A tyrosine on a strand of the eukaryotic large ribosomal subunit protein uL6 marks this binding site, offering both an aromatic ring and a hydroxyl. The binder is a nanobody, numbered here straight along its chain rather than by an antibody scheme. All structures and outcomes below are computed predictions, untested by experiment.

Target: MENAMTGVTKGFEYKMRFVYSHFPINVSITNGAKRVEIRNFLGEKVIRVVDALKDTTVKRSEDVKDEIVLSGNDIDAVSRTCALIQNICAVKNKDIRKFLDGIYVSAKSTVVKD

Starting nanobody: QVQLVESGGGVVQPGRSLRLSCAASGFTSNVLASGWYRQAPGKQRELVARIQSFNGRTNYADSVKGRFTISRDNSKNTMYLQMNSLKPEDTAVYYCAAIGTPSDGSVKLHWGQGTQVTVSS

The two are predicted to dock like this:
Amino acid sequence: MENAMTGVTKGFEYKMRFVYSHFPINVSITNGAKRVEIRNFLGEKVIRVVDALKDTTVKRSEDVKDEIVLSGNDIDAVSRTCALIQNICAVKNKDIRKFLDGIYVSAKSTVVKD
Amino acid sequence: QVQLVESGGGVVQPGRSLRLSCAASGFTSNVLASGWYRQAPGKQRELVARIQSFNGRTNYADSVKGRFTISRDNSKNTMYLQMNSLKPEDTAVYYCAAIGTPSDGSVKLHWGQGTQVTVSS
Repeated sequence: MENAMTGVTKGFEYKMRFVYSHFPINVSITNGAKRVEIRNFLGEKVIRVVDALKDTTVKRSEDVKDEIVLSGNDIDAVSRTCALIQNICAVKNKDIRKFLDGIYVSAKSTVVKD
Repeated sequence: QVQLVESGGGVVQPGRSLRLSCAASGFTSNVLASGWYRQAPGKQRELVARIQSFNGRTNYADSVKGRFTISRDNSKNTMYLQMNSLKPEDTAVYYCAAIGTPSDGSVKLHWGQGTQVTVSS
């Protein structure tokens, strides 16, 4: 017990999945894992950009297609960054082809380091 | 296995109200997001309202904003659409849609069978 607890730091990890019916969502991670660039959402040419809050970082999932992973030690920062990503894909205007396409939180976990 | 069942449709006069319900079952986890779509004869299906499970945020089509309200009751795994001040142009088949995590772990968009709403004098 003592050895397993030595140096333990709890982090938070939220996974988000891309959901689309026709136009694959293209996500690029830049600025040292702090900037999320979303392209081709509903076929649009506008680039949607979210900057991760505080210590939150974003990466592409290595094993799962169409998934990003957000990590950080501040649960509010991680949660709010996910909310920004979900909300930037909110449907606006009268585009009749819009569906529930977006990027949604699909898993939340606590990560024990060391 | 995954099932979305709409209810509450009918024929009403303009200016009246209806409340649609959508009961969801068969998802292995909570629904990630859900919404109501409608399709009038000869037209494409359009989003009417959606609600995100993560933070409860809602979005509405301009044509229904201020008249329709989407909500969820997580204890019953049921989504609602309160439709006030109904107009003839609201006549359509209304579909419940949801994004869930099926038993195989993939995230898919699921649809109900639809419920008819007719607004006529």

That tyrosine is target Tyr104, met at the start by binder Leu32, Ala33, Arg50 and Ile99. CDR2 also reaches the target helix carrying Gln86, while CDR3 lies against target Arg17, Val19 and Leu100. Each round alters the best nanobody so far, called the parent.

## Round 1: position 109

Leu109 in CDR3 rests on target Leu100. What does Leu109→Tyr do?

Predicted affinity is higher, and the replacement is kept. The tyrosine still touches Leu100, reaches target Val19 and Ser21, and hydrogen-bonds to the Leu100 and Asp101 backbone and the Asp101 side chain. Either the broader ring or its hydroxyl could explain the gain.

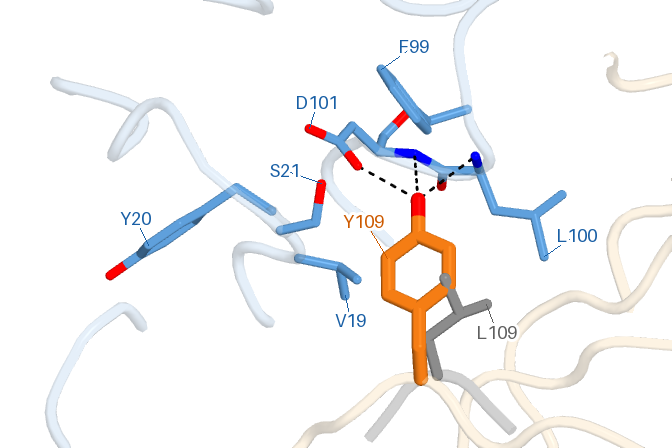
Leu109→Tyr, with the old side chain gray, the new one orange, and target residues including Val19, Ser21, Leu100 and Asp101 blue. Throughout, dashed lines are the polar contacts of just the one model drawn; only those that persist from model to model count as bonds in the text.

## Round 2: position 54

Phe54 in CDR2 sits among target Tyr14, Ser79, Cys82, Ala83, Gln86, Val105 and Lys108. How does Phe54→Trp fare?

The modelled interaction gets weaker, so phenylalanine stays. Tryptophan hydrogen-bonds to Gln86 but loses Ser79, Cys82 and Ala83, suggesting that in this parent the larger ring sits poorly against the target helix.

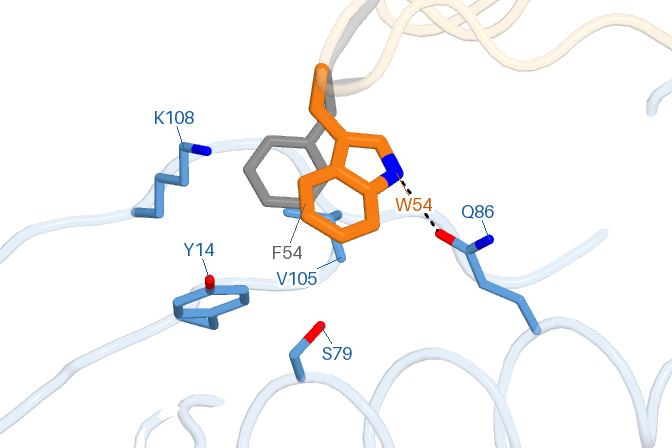
Phe54→Trp near target Tyr14, Gln86 and Val105, with the old binder laid onto the new pose.

## Round 3: position 32

Leu32 in CDR1 leans on target Tyr104 and Ser106. What follows from Leu32→Ser?

Computed binding goes down, and leucine is retained. The variant cannot be placed reliably on the target. A small polar side chain probably fails to cover the strand as leucine does.

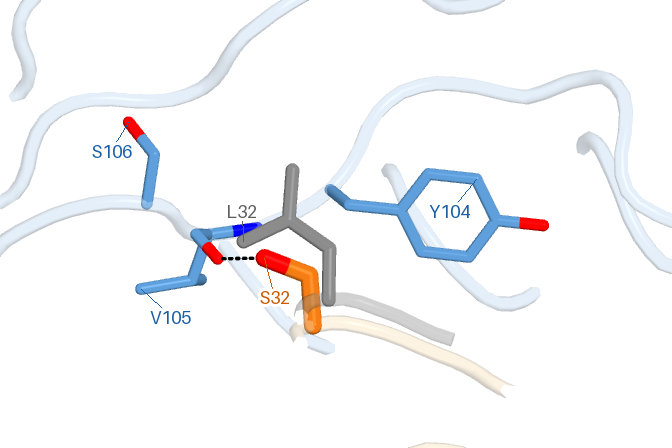
Leu32→Ser beside target Tyr104, Val105 and Ser106.

## Round 4: position 52

Gln52 in CDR2 touches target Tyr104 and Gln86, hydrogen-bonding to the latter. What should we expect of Gln52→Val?

It is predicted to strengthen binding and joins the parent. Valine gives up Gln86 and keeps Tyr104. A compact nonpolar group may suit that ring better, and a flexible glutamine's hydrogen bond may barely repay the cost of leaving water.

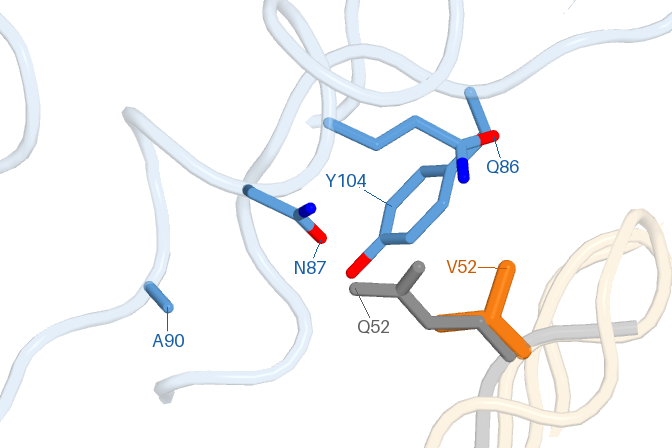
Gln52→Val with target Gln86, Asn87, Ala90 and Tyr104.

## Round 5: position 33

Ala33 in CDR1 also meets target Tyr104. How does adding a hydroxyl, through Ala33→Ser, play out?

Predicted affinity is lower, and the parent stands. Serine touches the same tyrosine, so the contacts alone give no explanation. Perhaps the hydroxyl is partly buried without a partner.

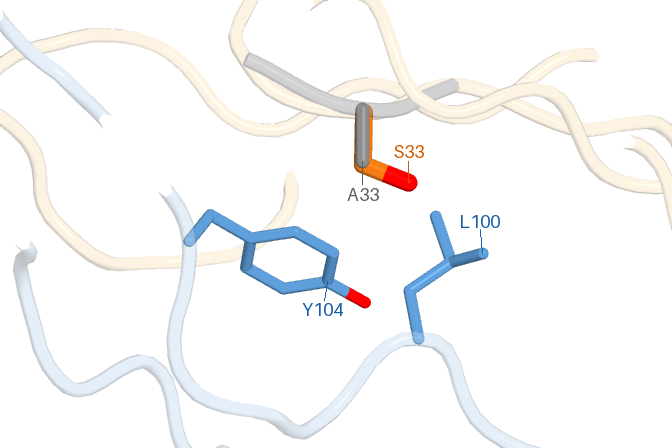
Ala33→Ser beside target Leu100 and Tyr104.

## Round 6: positions 33, 106 and 109

Binder Ala33 touches target Tyr104, binder Ser106 in CDR3 has no steady partner, and Tyr109 engages target Val19, Leu100 and Asp101. What comes of Ala33→Pro/Ser106→Asp/Tyr109→Asp?

The modelled interaction gets far weaker, and the set is dropped. No dependable pose emerges. Losing the ring and placing a negative charge near target Asp101 could hurt, as could proline's backbone constraint, but these effects cannot be separated.

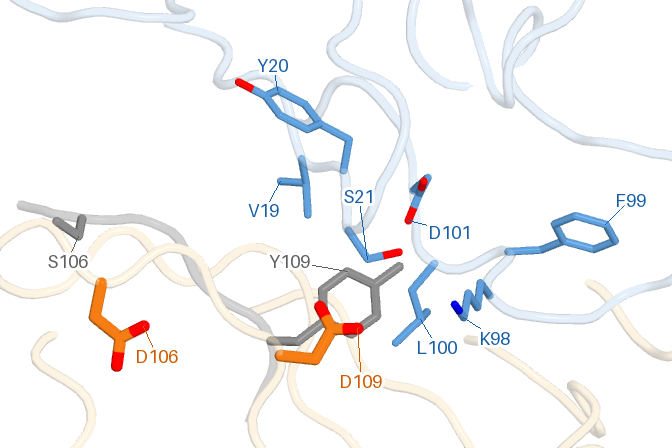
Tyr109→Asp and Ser106→Asp laid onto the parent's pose, with target Val19, Leu100 and Asp101.

## Round 7: positions 54, 55 and 109

Phe54 now contacts target Tyr14, Ser79, Cys82, Val105 and Lys108. Its neighbor Asn55 grazes target Ala83 and Gln86, while Tyr109 holds target Val19, Leu100 and Asp101. What about Phe54→Met/Asn55→Leu/Tyr109→Gln?

The combination is predicted to be deleterious and is set aside. Leucine settles against the target helix, but methionine loses Tyr14, Ser79 and Cys82, and glutamine loses Val19 and Asp101. These losses may outweigh whatever leucine adds.

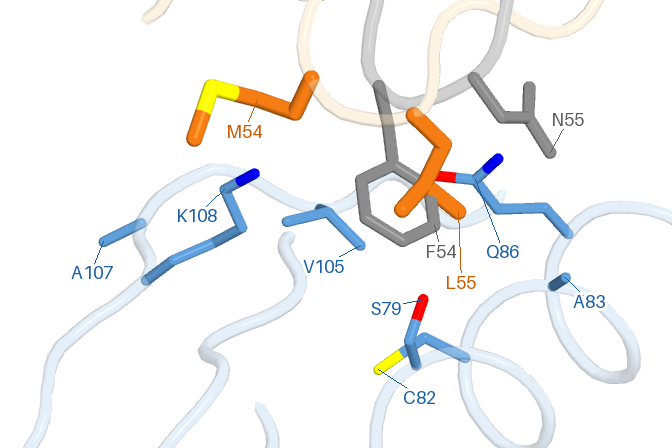
Phe54→Met and Asn55→Leu among target Cys82, Ala83, Gln86, Val105 and Lys108.

## Round 8: position 54

Phe54 still spans the target helix at Ser79 and Cys82 and the strands at Tyr14, Val105 and Lys108. What happens with Phe54→Ser?

Predicted affinity is about the same, and the parent is unchanged. Serine touches Val105 and hydrogen-bonds to target Gln86, with a backbone hydrogen bond to Lys108 as well. These polar contacts apparently compensate for the missing ring.

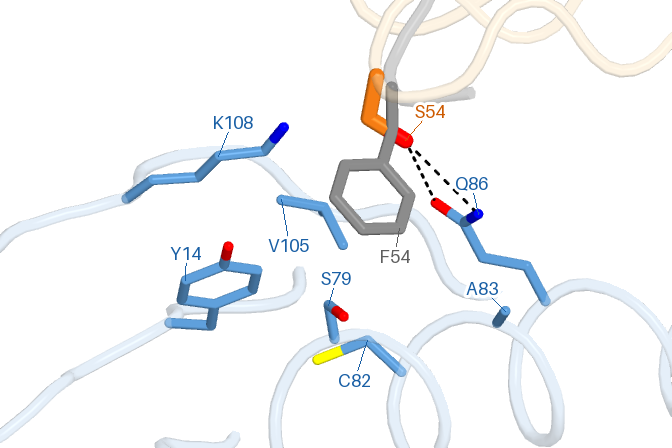
Phe54→Ser with target Tyr14, Gln86, Val105 and Lys108.

## Round 9: positions 33, 35 and 107

In CDR1, Ala33 meets target Tyr104 and Gly35 skims target Leu100, while Val107 in CDR3 lies on target Arg17. Where does Ala33→Ile/Gly35→Phe/Val107→Gln lead?

Computed binding goes down sharply, and none of these is kept. The binder's placement becomes uncertain. Crowding from the enlarged CDR1 side chains is plausible, though no single replacement can be blamed.

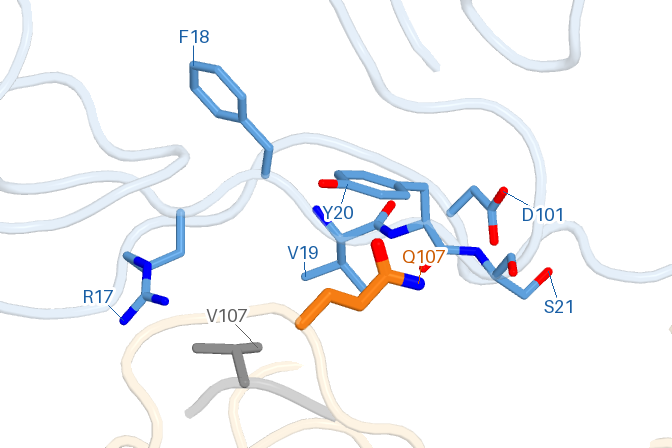
Val107→Gln laid onto the parent's pose, near target Arg17 and Val19.

## Round 10: position 54

The parent carries Val52, and Phe54 touches target Tyr14, Ser79, Cys82, Val105 and Lys108. What does Phe54→Trp do here?

The modelled interaction gets stronger, and tryptophan is carried forward. It touches target Tyr14, Cys82, Ala83, Val105 and Lys108 and hydrogen-bonds to Gln86. Binder Val52 now meets Gln86 too, while binder Arg57 lets go of target Asn87.

Only position 52 distinguishes this from round 2, so tryptophan's effect depends on that neighbor. With binder Gln52 no longer engaging target Gln86, the indole may be able to bond there while staying against the helix.

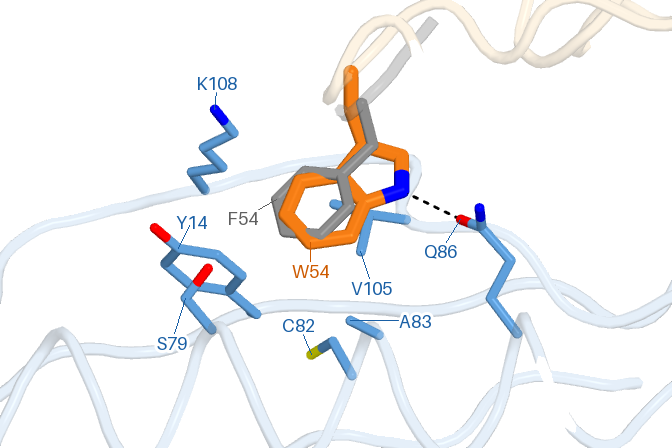
Phe54→Trp among target Tyr14, Cys82, Ala83, Gln86 and Lys108.

## Round 11: positions 55, 59 and 99

In CDR2, Asn55 brushes target Gln86 and Asn59 makes no lasting contact. Ile99 in CDR3 sits against target Val19 and Leu100. How does Asn55→Trp/Asn59→Phe/Ile99→Leu turn out?

Predicted affinity is much lower, so the parent remains. Without a trustworthy pose the cause is unclear. Added bulk may crowd CDR2, or leucine's different branching may fit poorly.

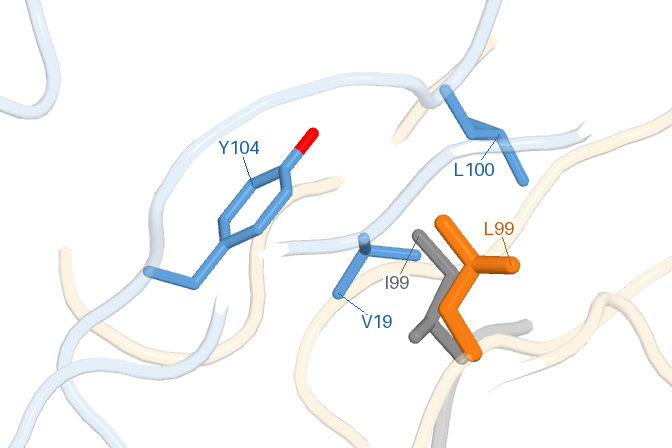
Ile99→Leu with target Val19, Leu100 and Tyr104.

## Round 12: position 105

Binder Gly105 in CDR3 only just reaches target Arg17. What is the effect of Gly105→Asn?

It is predicted to be neutral and is not adopted. Asparagine merely grazes target Arg17 and Val64, as might be expected at the rim of an interface.

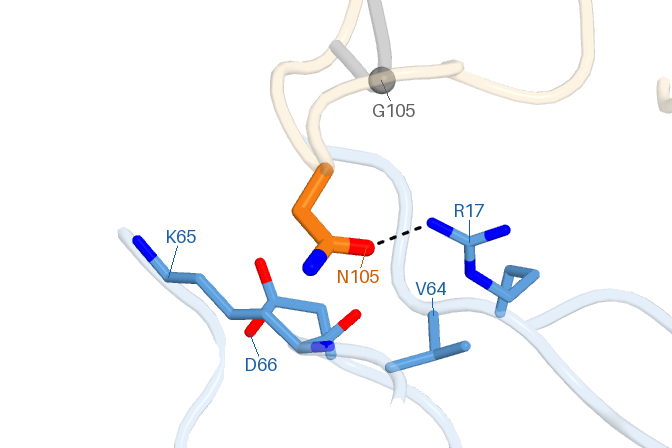
Gly105→Asn near target Arg17 and Val64, with the old binder laid onto the new pose.

## Round 13: position 109

Tyr109 touches target Val19, Ser21 and Leu100 and hydrogen-bonds to Asp101. What if Tyr109→Phe removes its hydroxyl?

Computed binding holds about level, and tyrosine stays. Phenylalanine lies against target Val19, Tyr20 and Ser21 without the hydrogen bonds. This suggests that the ring supplies much of the gain in round 1.

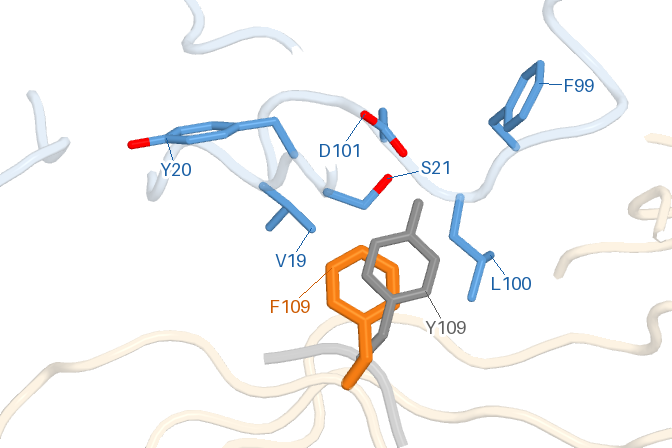
Tyr109→Phe beside target Val19, Tyr20, Ser21 and Asp101.

## Round 14: positions 54, 105 and 109

Trp54 lies against the target helix and bonds to its Gln86, binder Gly105 skims target Arg17, and Tyr109 engages target Val19, Ser21, Leu100 and Asp101. What results from Trp54→Phe/Gly105→Asn/Tyr109→Leu?

The set is predicted to weaken binding greatly and is discarded. Phenylalanine loses target Cys82, Ala83 and the Gln86 hydrogen bond, and leucine keeps only Leu100. Asn105 gains a backbone hydrogen bond to Arg17, and binder Arg57 regains target Asn87. Since Asn105 alone is neutral, undoing the earlier gains at 54 and 109 is the likely cause.

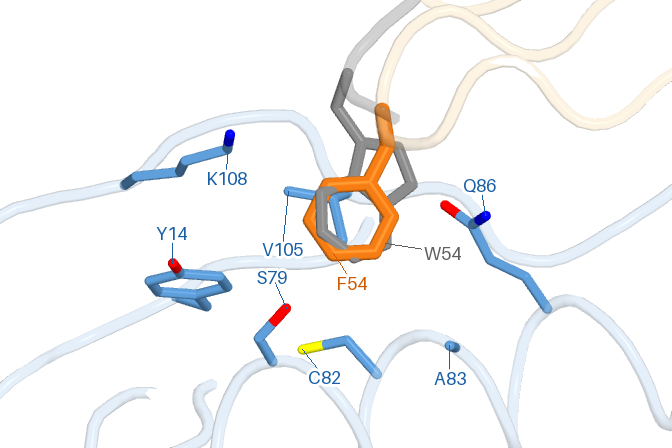
Trp54→Phe among target Tyr14, Cys82, Gln86 and Val105.

## Round 15: positions 33, 99 and 107

Ala33 touches target Tyr104, Ile99 target Val19 and Leu100, and Val107 target Arg17 and Val19. What do we get from Ala33→Val/Ile99→Val/Val107→Pro?

Computed binding goes up, and all three enter the parent. Val33 reaches Leu100 as well as Tyr104, while Val99 and Pro107 keep their predecessors' partners. Val33 may fill a small gap and proline may steady CDR3, but the credit belongs to the set.

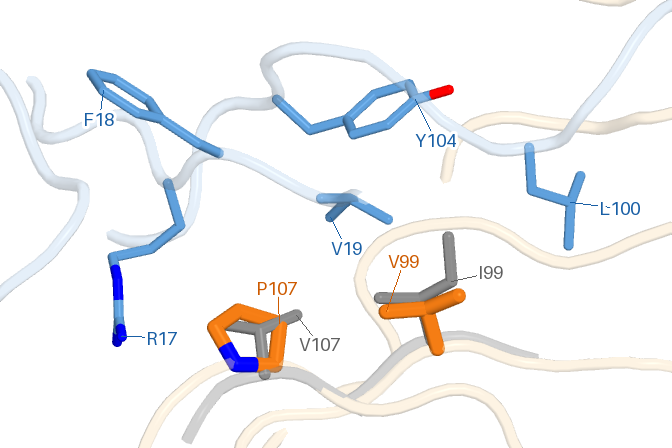
Val107→Pro and Ile99→Val with target Arg17, Val19 and Leu100.

## Round 16: positions 52, 54 and 109

Val52 meets target Gln86 and Tyr104, and Trp54 meets target Tyr14, Cys82, Gln86, Val105 and Lys108. Tyr109 engages target Ser21, Leu100 and Asp101. How does Val52→Glu/Trp54→Leu/Tyr109→Glu compare?

Predicted affinity is far lower, and the parent stands. Glu52 hydrogen-bonds to Gln86, but leucine reaches only target Val105 and Ser106, and Glu109 only Leu100. Lost aromatic surface and an acid near Asp101 probably contribute.

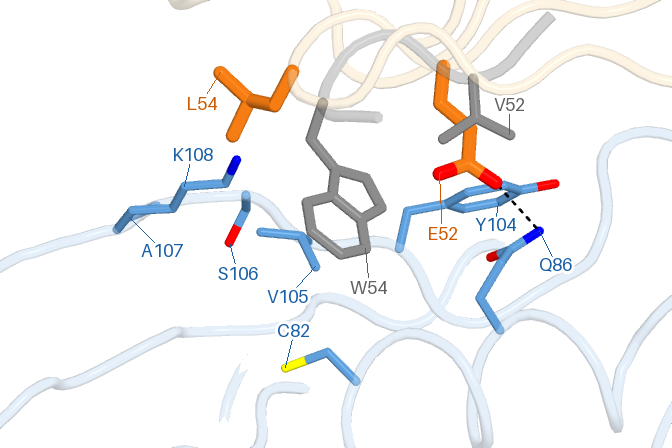
Trp54→Leu and Val52→Glu near target Gln86, Tyr104 and Val105.

## Round 17: position 105

Binder Gly105, now close to Pro107 in CDR3, still brushes target Arg17. What does Gly105→Asn do in this setting?

The modelled interaction is essentially unchanged, so glycine remains. Asparagine makes a backbone hydrogen bond to Arg17, and binder Gln44 meets target Arg97, but these contacts seem to add little.

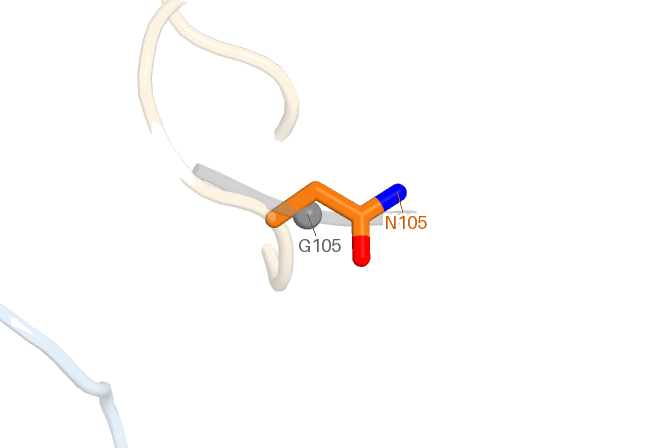
Gly105→Asn, with no target residue close enough to be drawn.

## Round 18: position 54

Trp54 hydrogen-bonds to target Gln86 and rests against Tyr14, Cys82, Val105 and Lys108. Where does Trp54→Asn leave us?

Computed binding goes down, and tryptophan is retained. Asparagine preserves only the Gln86 bond and the Val105 contact. Binder Val52 loses Gln86, although Arg57 bonds to target Asn87 again. Tryptophan's advantage seems to lie in combining a hydrogen bond with broad packing.

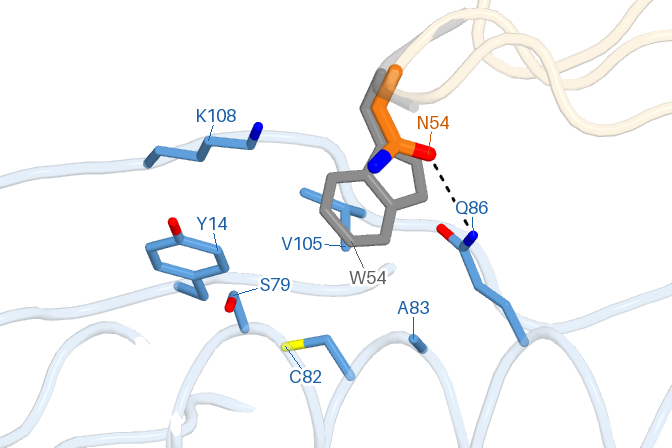
Trp54→Asn among target Tyr14, Cys82, Gln86 and Val105.

## Round 19: positions 33, 35 and 106

Val33 touches target Leu100 and Tyr104, Gly35 skims that leucine, and binder Ser106 grazes target Arg17, Lys65 and Asp66. What happens with Val33→Met/Gly35→Phe/Ser106→Tyr?

The set is predicted to be strongly deleterious and is dropped. No convincing arrangement of the complex is found. As in round 9, positions 33 and 35 grow together, which hints at crowding without proving it.

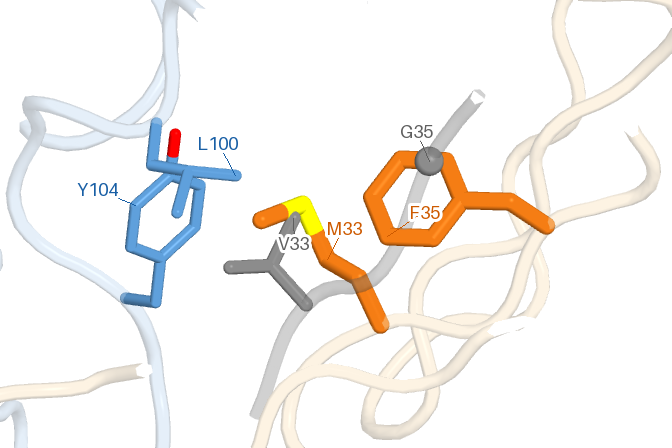
Val33→Met and Gly35→Phe beside target Leu100 and Tyr104.

## What this target wants

The best design overall comes from round 15 and carries Ala33→Val/Gln52→Val/Phe54→Trp/Ile99→Val/Val107→Pro/Leu109→Tyr. Its predicted affinity is far higher than the starting nanobody's, and its interface is modelled with confidence.

Final nanobody: QVQLVESGGGVVQPGRSLRLSCAASGFTSNVLVSGWYRQAPGKQRELVARIVSWNGRTNYADSVKGRFTISRDNSKNTMYLQMNSLKPEDTAVYYCAAVGTPSDGSPKYHWGQGTQVTVSS

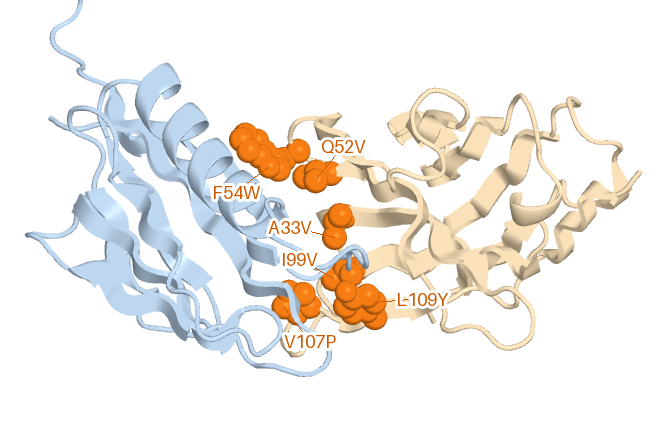
The final complex, with the target pale blue, the binder pale orange and side chains that differ from the start as orange spheres.

Around target Tyr104, Leu100 and Val19, the predictions favor modest nonpolar side chains: binder Leu32, Val52, and the set of Val33, Val99 and Pro107. Framework Tyr37 and Leu47 help enclose Leu100, and binder Arg50 hydrogen-bonds to Tyr104.

They also favor an aromatic ring at binder position 109, either tyrosine or phenylalanine, and tryptophan at 54, where it both packs and bonds to target Gln86. That tryptophan is favored alongside Val52 but not Gln52. Asparagine at binder position 105 brings no predicted benefit.

The predictions disfavor serine at binder positions 32 and 33, and asparagine in place of Trp54. With less certainty, because these replacements come only in combinations, they also argue against acids at 109 and bulky side chains at 33 and 35 together.